# A minibinder for a bacterial diphosphokinase

The target is 2-amino-4-hydroxy-6-hydroxymethyldihydropteridine diphosphokinase from Actinomycetes.

Target sequence: MTNVPNPNVVDADTLTGDLRPLRRTAFALGSNLGDRLEFLQAAVDTLTDSSEIVAVAVSPVYESEPVDAPSDSPKFLNAVLVVDTTLSPRSLMERAQSTESAYGRTRDVPNGPRTLDIDVLAVGDVTADDEDLRVPHPRLAERAFVLIPWADVDPEFRIPGLGRVLDLSSAVDATGVRRLEESLEFPA

Starting binder: QFELRDLYEAVVAVVRELREAGVKLTQADALEILREILQFFRENGGYSPGSPEARALRARLAAAR

Computed backbone of the complex, before any changes:
């Protein structure tokens, strides 16, 4: 057998033979300042506002304790957005950064709090490890606030070099991560 | 609820059927077919290829091309 099925990528011979492949891509969304749910919703809407991106799933919203922060630090809201896209990993990183910048101006101070954090978790089966482009995200295996919502919507996704989201989420310490009743709306 | 693997299997099956029927598909067609099948899954809770609803969807996708 010369081809092993890849659940992260639509079959290029069938769908993308003479076209760019469709790659399953996951974004981690986080906010710990301001109207946190509104910022997460803005991220979903802005990230998916492209003819080359199809929104596939939006996870439940979780609240998490900030890691490595003083005990009185604001809690995060977290969610995962799953899309299918023909955009390159670099274009997806740039899109994430541009979206963060659009909503990061609650206070304009150096090293100030961020209203919106967006990480590109994985792009299909792509691996890249440059200083300014790392996919899969280097610390995702340690992050319950990413793995738990991701497993809610795409448990069978195989992270290159790490295995299934479901398996990683089952192994991670979920202390301080709590599912909320509030939810995000699936983009139009 | 539906699994994303089932979505991809449906998309691949539809694209294959259209290409075998001689339809030329663009990148935009592939993305729109995915979008339409995803909406079908969300509205119907899944995709049964032999159902009247799925057959109507495939006919509509073919006619639009």
């Amino acid at each position: 057998m010369t081809n092993v099925p890849n659940p992260n990528v639509v079959d290029a011979d069938t769908l993308t033979g003479d076209l760019r492949p469709l790659r399953r891509t996951a974004f981690a969304l986080g906010s710990n300042l301001g109207d946190r749910l509104e910022f997460l919703q803005a991220a979903v809407d802005t990230l998916t506002d492209s003819s080359e991106i199809v929104a596939v799933a939006v996870s439940p919203v979780y609240e998490s304790e900030p890691v490595d922060a003083p005990s009185d630090s604001p809690k995060f809201l977290n969610a995962v957005l799953v899309v299918d896209t023909t955009l390159s990993p670099r274009s997806l990183m740039e899109r994430a950064q541009s979206t963060e910048s659009a909503y990061g101006r609650t206070r304009d101070v150096p090293n100030g709090p961020r209203t919106l954090d967006i990480d590109v978790l994985a792009v299909g089966d792509v691996t890249a490890d440059d200083e300014d482009l790392r996919v899969p995200h280097p610390r995702l295996a340690e992050r319950a606030f990413v793995l738990i919502p991701w497993a809610d919507v795409d448990p069978e996704f195989r992270i290159p070099g790490l295995g299934r989201v479901l398996d990683l989420s089952s192994a991670v310490d979920a202390t301080g991560v709590r599912r909320l009743e509030e939810s995000l709306e699936f983009p139009a | 609820q539906f699994e994303l693997r089932d979505l991809y299997e449906a998309v691949v099956a539809v694209v294959r059927e259209l290409r075998e029927a001689g339809v030329k598909l663009t990148q935009a067609d592939a993305l729109e077919i995915l979008r339409e099948i995803l909406q079908f899954f969300r509205e119907n809770g899944g995709y049964s290829p032999g159902s009247p609803e799925a057959r109507a969807l495939r006919a509509r996708l073919a006619a639009a091309r």

Every structure and binding effect here is a computed estimate, presumably reasonable but never measured.

## Where the two helices meet the target

We begin with the binder substitutions Arg16Thr and Leu31Trp. Arg16, on the first helix, hydrogen-bonds to and rests against target Thr14, while Leu31, on the second, touches target Leu22. This mutant is predicted to bind more weakly than the starting design. Its placement is uncertain, but threonine may be too short, or tryptophan too bulky.

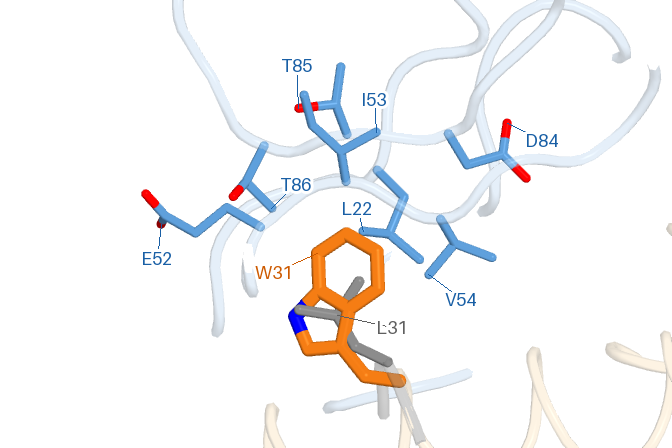
Leu31Trp near target Leu22, Val54 and Thr86, with the old side chain gray, the new one orange and target residues blue. Each close-up shows one of several predicted models, with close polar atoms joined by dashes; some don't hold up in repeat predictions, and the text doesn't count them.

Next we take Arg19Leu with Gln27Glu. Arg19 hydrogen-bonds to the backbone of target Thr14 and Leu15. Gln27 does the same at target Arg20 and lies against Leu19 and Thr86. The modelled interaction gets weaker, and no reliable pose emerges. Neither replacement side chain normally donates hydrogen bonds, which could matter beside backbone carbonyls.

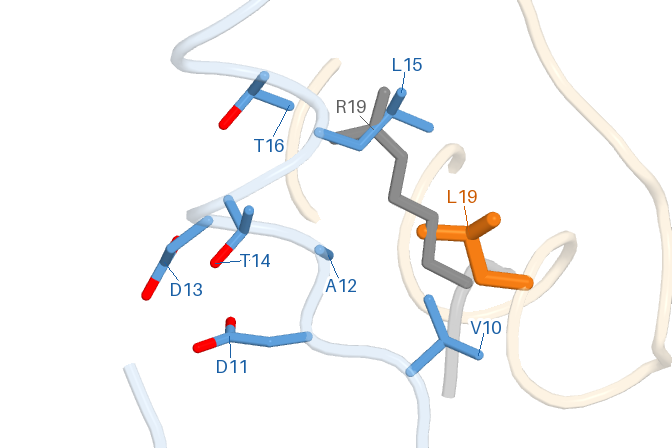
Arg19Leu beside target Asp13, Thr14, Leu15 and Thr16.

Arg19Tyr changes that same backbone-binding arginine, now together with Arg35Leu, at a residue that hydrogen-bonds to the backbone of target Ile53. Predicted binding is much weaker. We cannot trust the new geometry, though the loss of a flexible hydrogen-bond donor on each helix is a plausible cause.

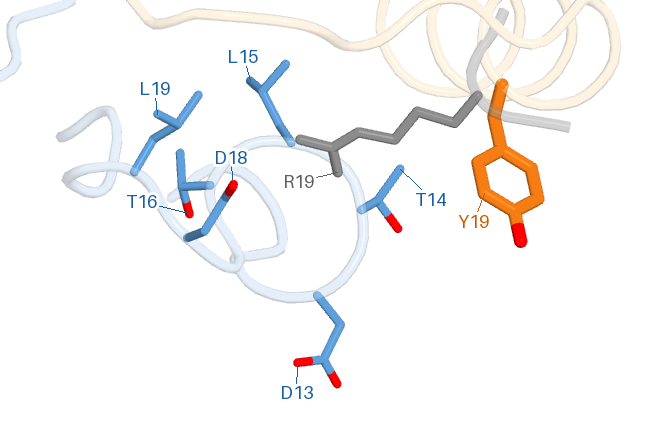
Arg19Tyr, overlaid on the earlier design's pose, near target Thr14, Leu15 and Thr16.

Now consider Val15Phe and Arg42Ala. Val15 sits against target Thr14 and Leu15, and Arg42 leans on target Phe186. The mutant is predicted to bind far more weakly, with no settled position on the target. Alanine would offer Phe186 little surface, but this pair cannot tell us which substitution is responsible.

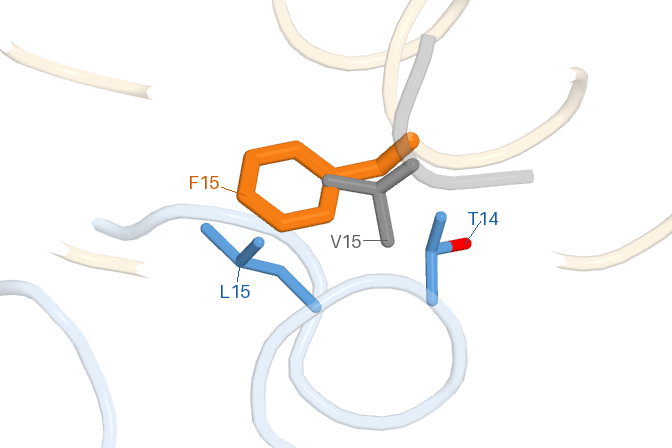
Val15Phe, overlaid on the earlier design's pose, beside target Thr14 and Leu15.

Gln27Leu comes alone, replacing the glutamine that touches target Leu19 and Thr86 and bonds to the Arg20 backbone. Here the modelled interaction weakens. The pose is unclear, yet leucine, like glutamate earlier, lacks the side-chain amide, so that group may be what this site needs.

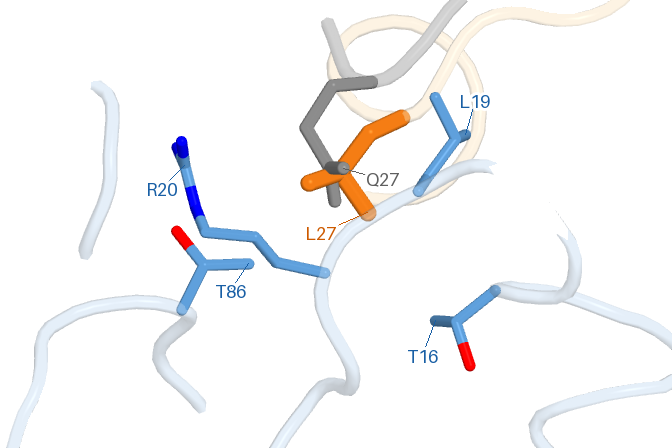
Gln27Leu, overlaid on the earlier design's pose, among target Leu19, Arg20 and Thr86.

What about Val11Arg, at a valine that only grazes target Leu15? It is predicted to bind more weakly. There are no dependable contacts to inspect, but a long, charged side chain may be awkward so close to a nonpolar patch.

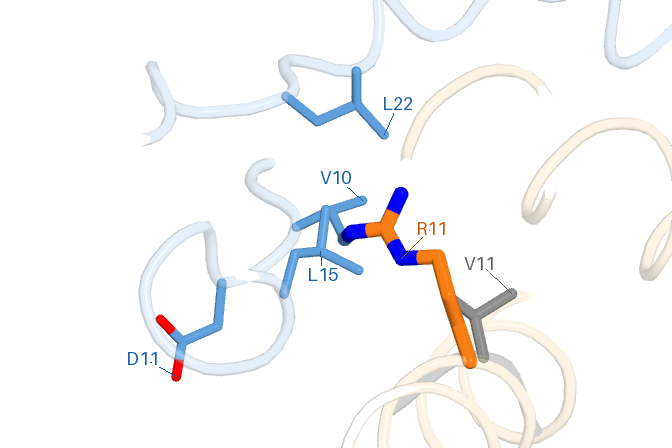
Val11Arg near target Val10, Asp11, Leu15 and Leu22.

Leu4Asp and Tyr8Arg alter the beginning of the first helix. Leu4 contacts target Arg24, Val56 and Asp154. Tyr8 lies against target Val10, Arg24 and Asp84, hydrogen-bonding to the latter two. We get a weaker modelled interaction and an uncertain pose. Both substitutions exchange packing surface for charge, and like charges may repel near target Asp154 and Arg24.

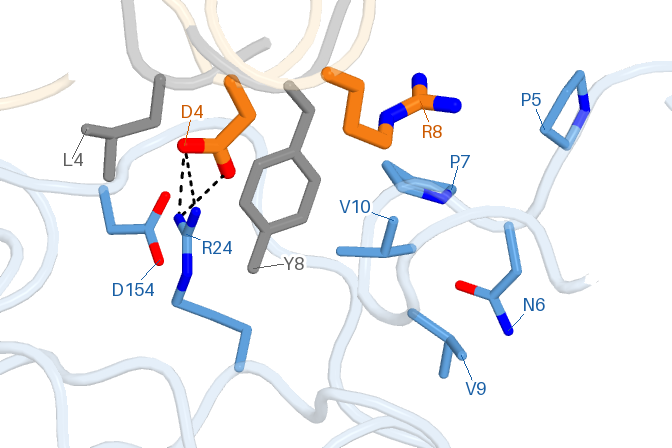
Tyr8Arg and Leu4Asp near target Val10, Arg24 and Asp154.

With Arg16Ala and Arg35Gln, we return to the arginines that bond to target Thr14 and the Ile53 backbone, respectively. This mutant is expected to bind more weakly. Its position is unresolved, though shorter side chains may fail to reach those partners. The starting binder remains the best design so far.

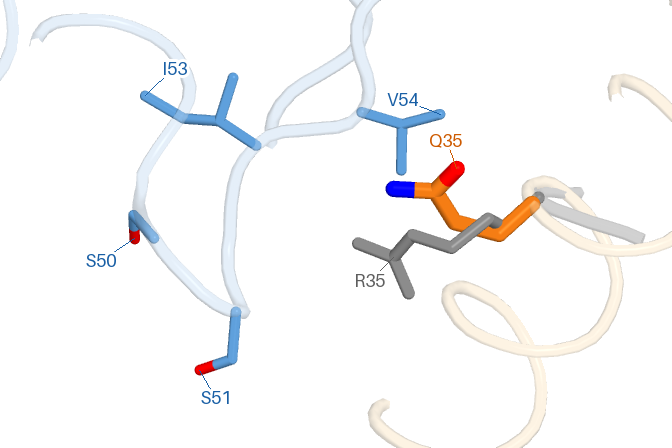
Arg35Gln beside target Ser50, Ser51, Ile53 and Val54.

## Around target Val10, Leu15, Val56 and Phe186

Now we combine Val12Tyr and Leu38Val. Val12 touches target Thr14, while Leu38 only brushes target Val54, Ala55, Val56 and Phe186. The modelled interaction gets much stronger. Tyr12 spreads across target Val10, Asp11 and Thr14 and hydrogen-bonds to the Asp11 backbone. Val38 settles against Phe186, and binder Leu31 gains contact with target Val54. The ring's reach and a closer fit of the second helix could both contribute. We carry both substitutions forward in the best design so far.

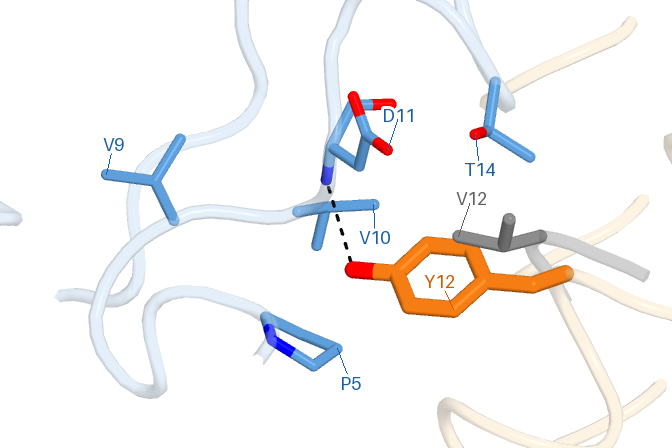
Val12Tyr alongside target Val9, Val10, Asp11 and Thr14.

On that background come Val15Trp and Thr26Trp. Val15 now rests on target Leu15, and Thr26, in a binder loop, scarcely reaches target Leu19. The pair is predicted to bind much more weakly. Trp15 touches target Leu15 and Thr16, while Trp26 remains peripheral. Meanwhile, binder Val11 loses target Leu15, Tyr12 loses Thr14, and Arg19 loses its bond to the Asp13 backbone. Tryptophan at 15 may crowd its neighbours, although we cannot separate the substitutions.

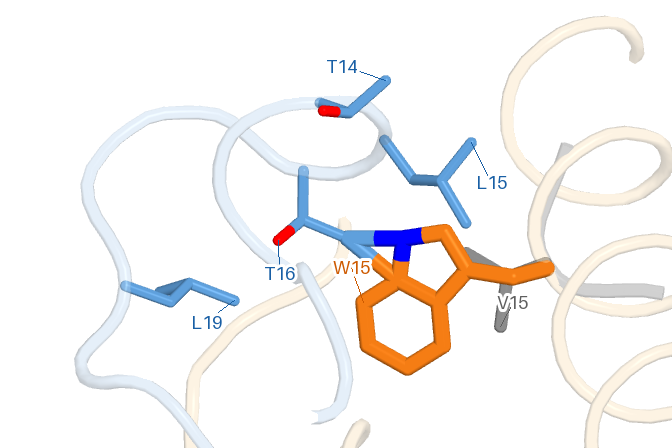
Val15Trp near target Thr14, Leu15, Thr16 and Leu19.

Leu4Pro replaces the leucine lying against target Arg24, Val56 and Asp154. Compared with the best design so far, predicted binding is far weaker. Pro4 retains only Val56. Further along, binder Val11 leaves target Leu15, and Arg19 trades its backbone bonds at target Asp13 and Thr14 for one at Thr16. Proline's constrained ring may change how the whole helix sits.

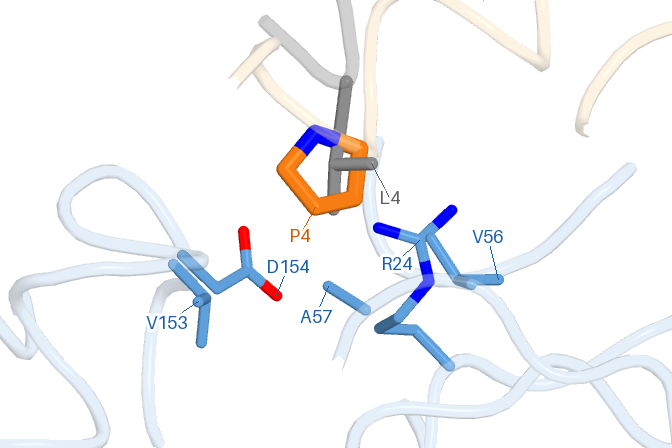
Leu4Pro among target Arg24, Val56, Val153 and Asp154.

On the second helix we try Leu34Tyr and Arg42Phe. Leu34 contacts target Val54 and Asp84, and Arg42 contacts target Phe186. The modelled interaction weakens sharply. Yet Tyr34 adds target Leu22 and a hydrogen bond to Asp84, Phe42 keeps Phe186, and binder Arg35 gains a bond to the target Ser50 backbone. The cost may lie elsewhere: binder Leu4, Tyr8 and Leu31 lose packing against target Arg24, Asp84 and Glu52, respectively. New contacts need not compensate for disturbed ones.

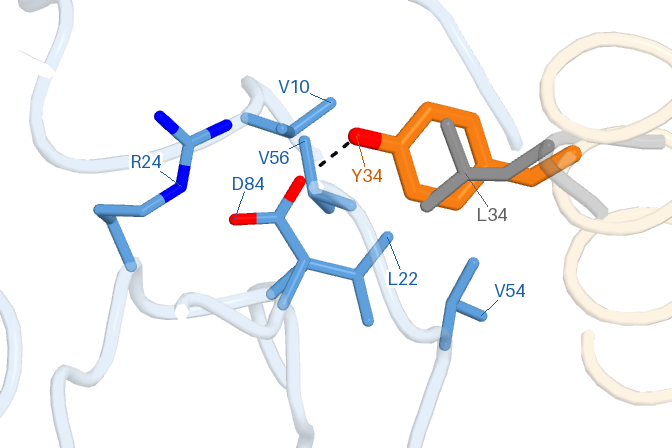
Leu34Tyr among target Leu22, Arg24, Val54 and Asp84.

Arg35Gly removes the side chain that bonds to the target Ile53 backbone and now also touches Val54. This mutant is predicted to bind much more weakly and cannot be placed reliably. Glycine may loosen the helix, but the earlier mutants with leucine or glutamine here also fared worse, suggesting that arginine's reach and hydrogen bonding matter.

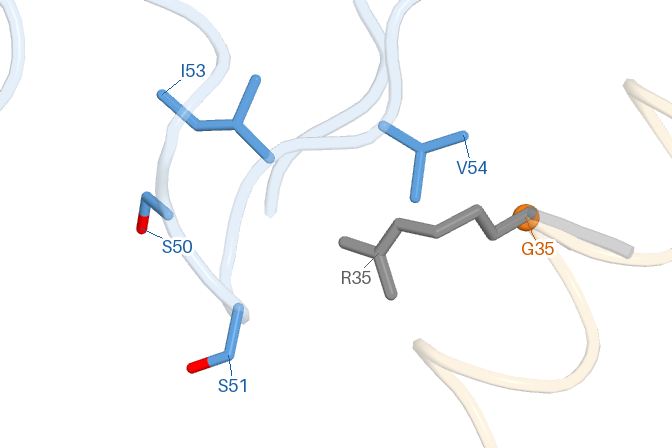
Arg35Gly next to target Ser50, Ser51, Ile53 and Val54.

We revisit Val15Phe, this time alone on the best design so far, where the valine touches target Leu15. It is predicted to bind more tightly, and we keep it. Phe15 spans target Val10 and Leu15, plausibly covering that nonpolar patch better. Binder Arg5 gains a salt bridge to target Glu156, and Tyr12 bonds to the target Val9 backbone. Some contacts go: binder Leu4 with target Arg24, Val11 with Leu15, and Arg19 with the Thr14 backbone. The earlier Phe15 mutant may therefore have suffered from Arg42Ala, or from lacking Tyr12 and Val38.

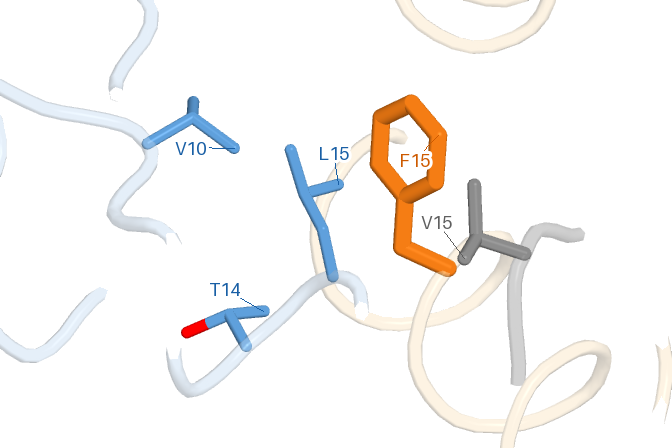
Val15Phe beside target Val10, Thr14 and Leu15.

To this design we add Glu3Asp and Leu4Pro. Glu3 has no consistent target partner, while Leu4 touches target Val56 and Asp154. The modelled interaction gets much weaker. Asp3 also finds no steady partner, and Pro4 keeps both contacts while adding target Val153. Binder Phe2 and Leu7 reach target Val56, but Gln27 loses target Thr86 and Leu31 loses Val54. Local contacts do not explain the drop; proline may again be shifting the binder.

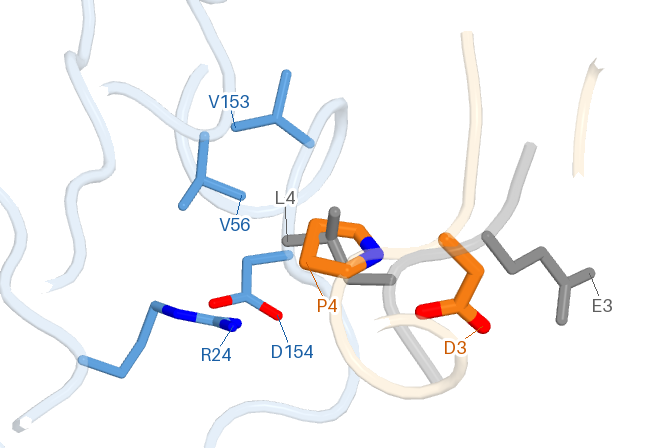
Leu4Pro and Glu3Asp, with target Arg24, Val56, Val153 and Asp154.

## The interface as a whole

The best design overall carries Val12Tyr, Val15Phe and Leu38Val. It is predicted to bind much more tightly than the starting binder, with a confidently modelled interface.

Final binder: QFELRDLYEAVYAVFRELREAGVKLTQADALEILREIVQFFRENGGYSPGSPEARALRARLAAAR

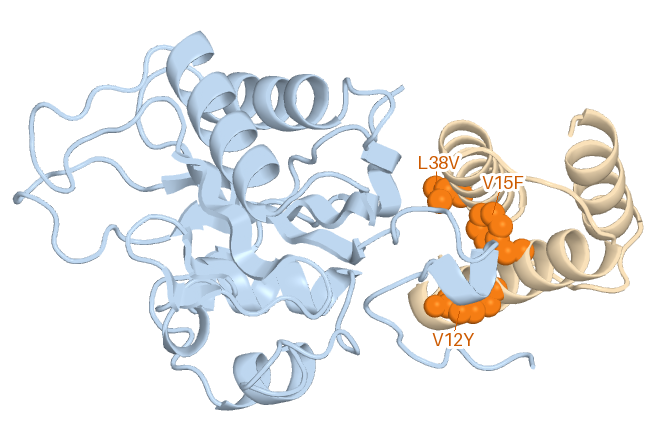
The final complex, with the target pale blue, the binder pale orange and side chains that differ from the start as orange spheres.

So what does this target want? On the binder's first helix, the predictions favor aromatic rings around target Val10. Tyr8 also hydrogen-bonds to target Asp84, Tyr12 reaches Val4, Pro5 and the Val9 backbone, and Phe15 extends to Leu15. Compact nonpolar residues supply further packing: binder Leu4 on target Val56, Val11 on Val10, Leu31 and Leu34 on Leu22 and Val54, and Val38 on Phe186. Tyr12 and Val38 arrived together, so their separate contributions remain unknown.

The predictions also favor keeping long hydrogen-bond donors. Binder Arg19, Gln27 and Arg35 engage the target backbone at Asp13, Arg20 and Ile53, respectively. Binder Arg5 pairs with target Glu156, and Arg42 rests on Phe186.

They disfavor proline at binder position 4, arginine at 11, leucine at 27 and glycine at 35, each tested alone. Evidence from paired substitutions is less direct, but argues against charges at 4 and 8, shortening Arg16, replacing Arg19 or Arg42, tryptophan at 15, 26 or 31, and tyrosine at 34.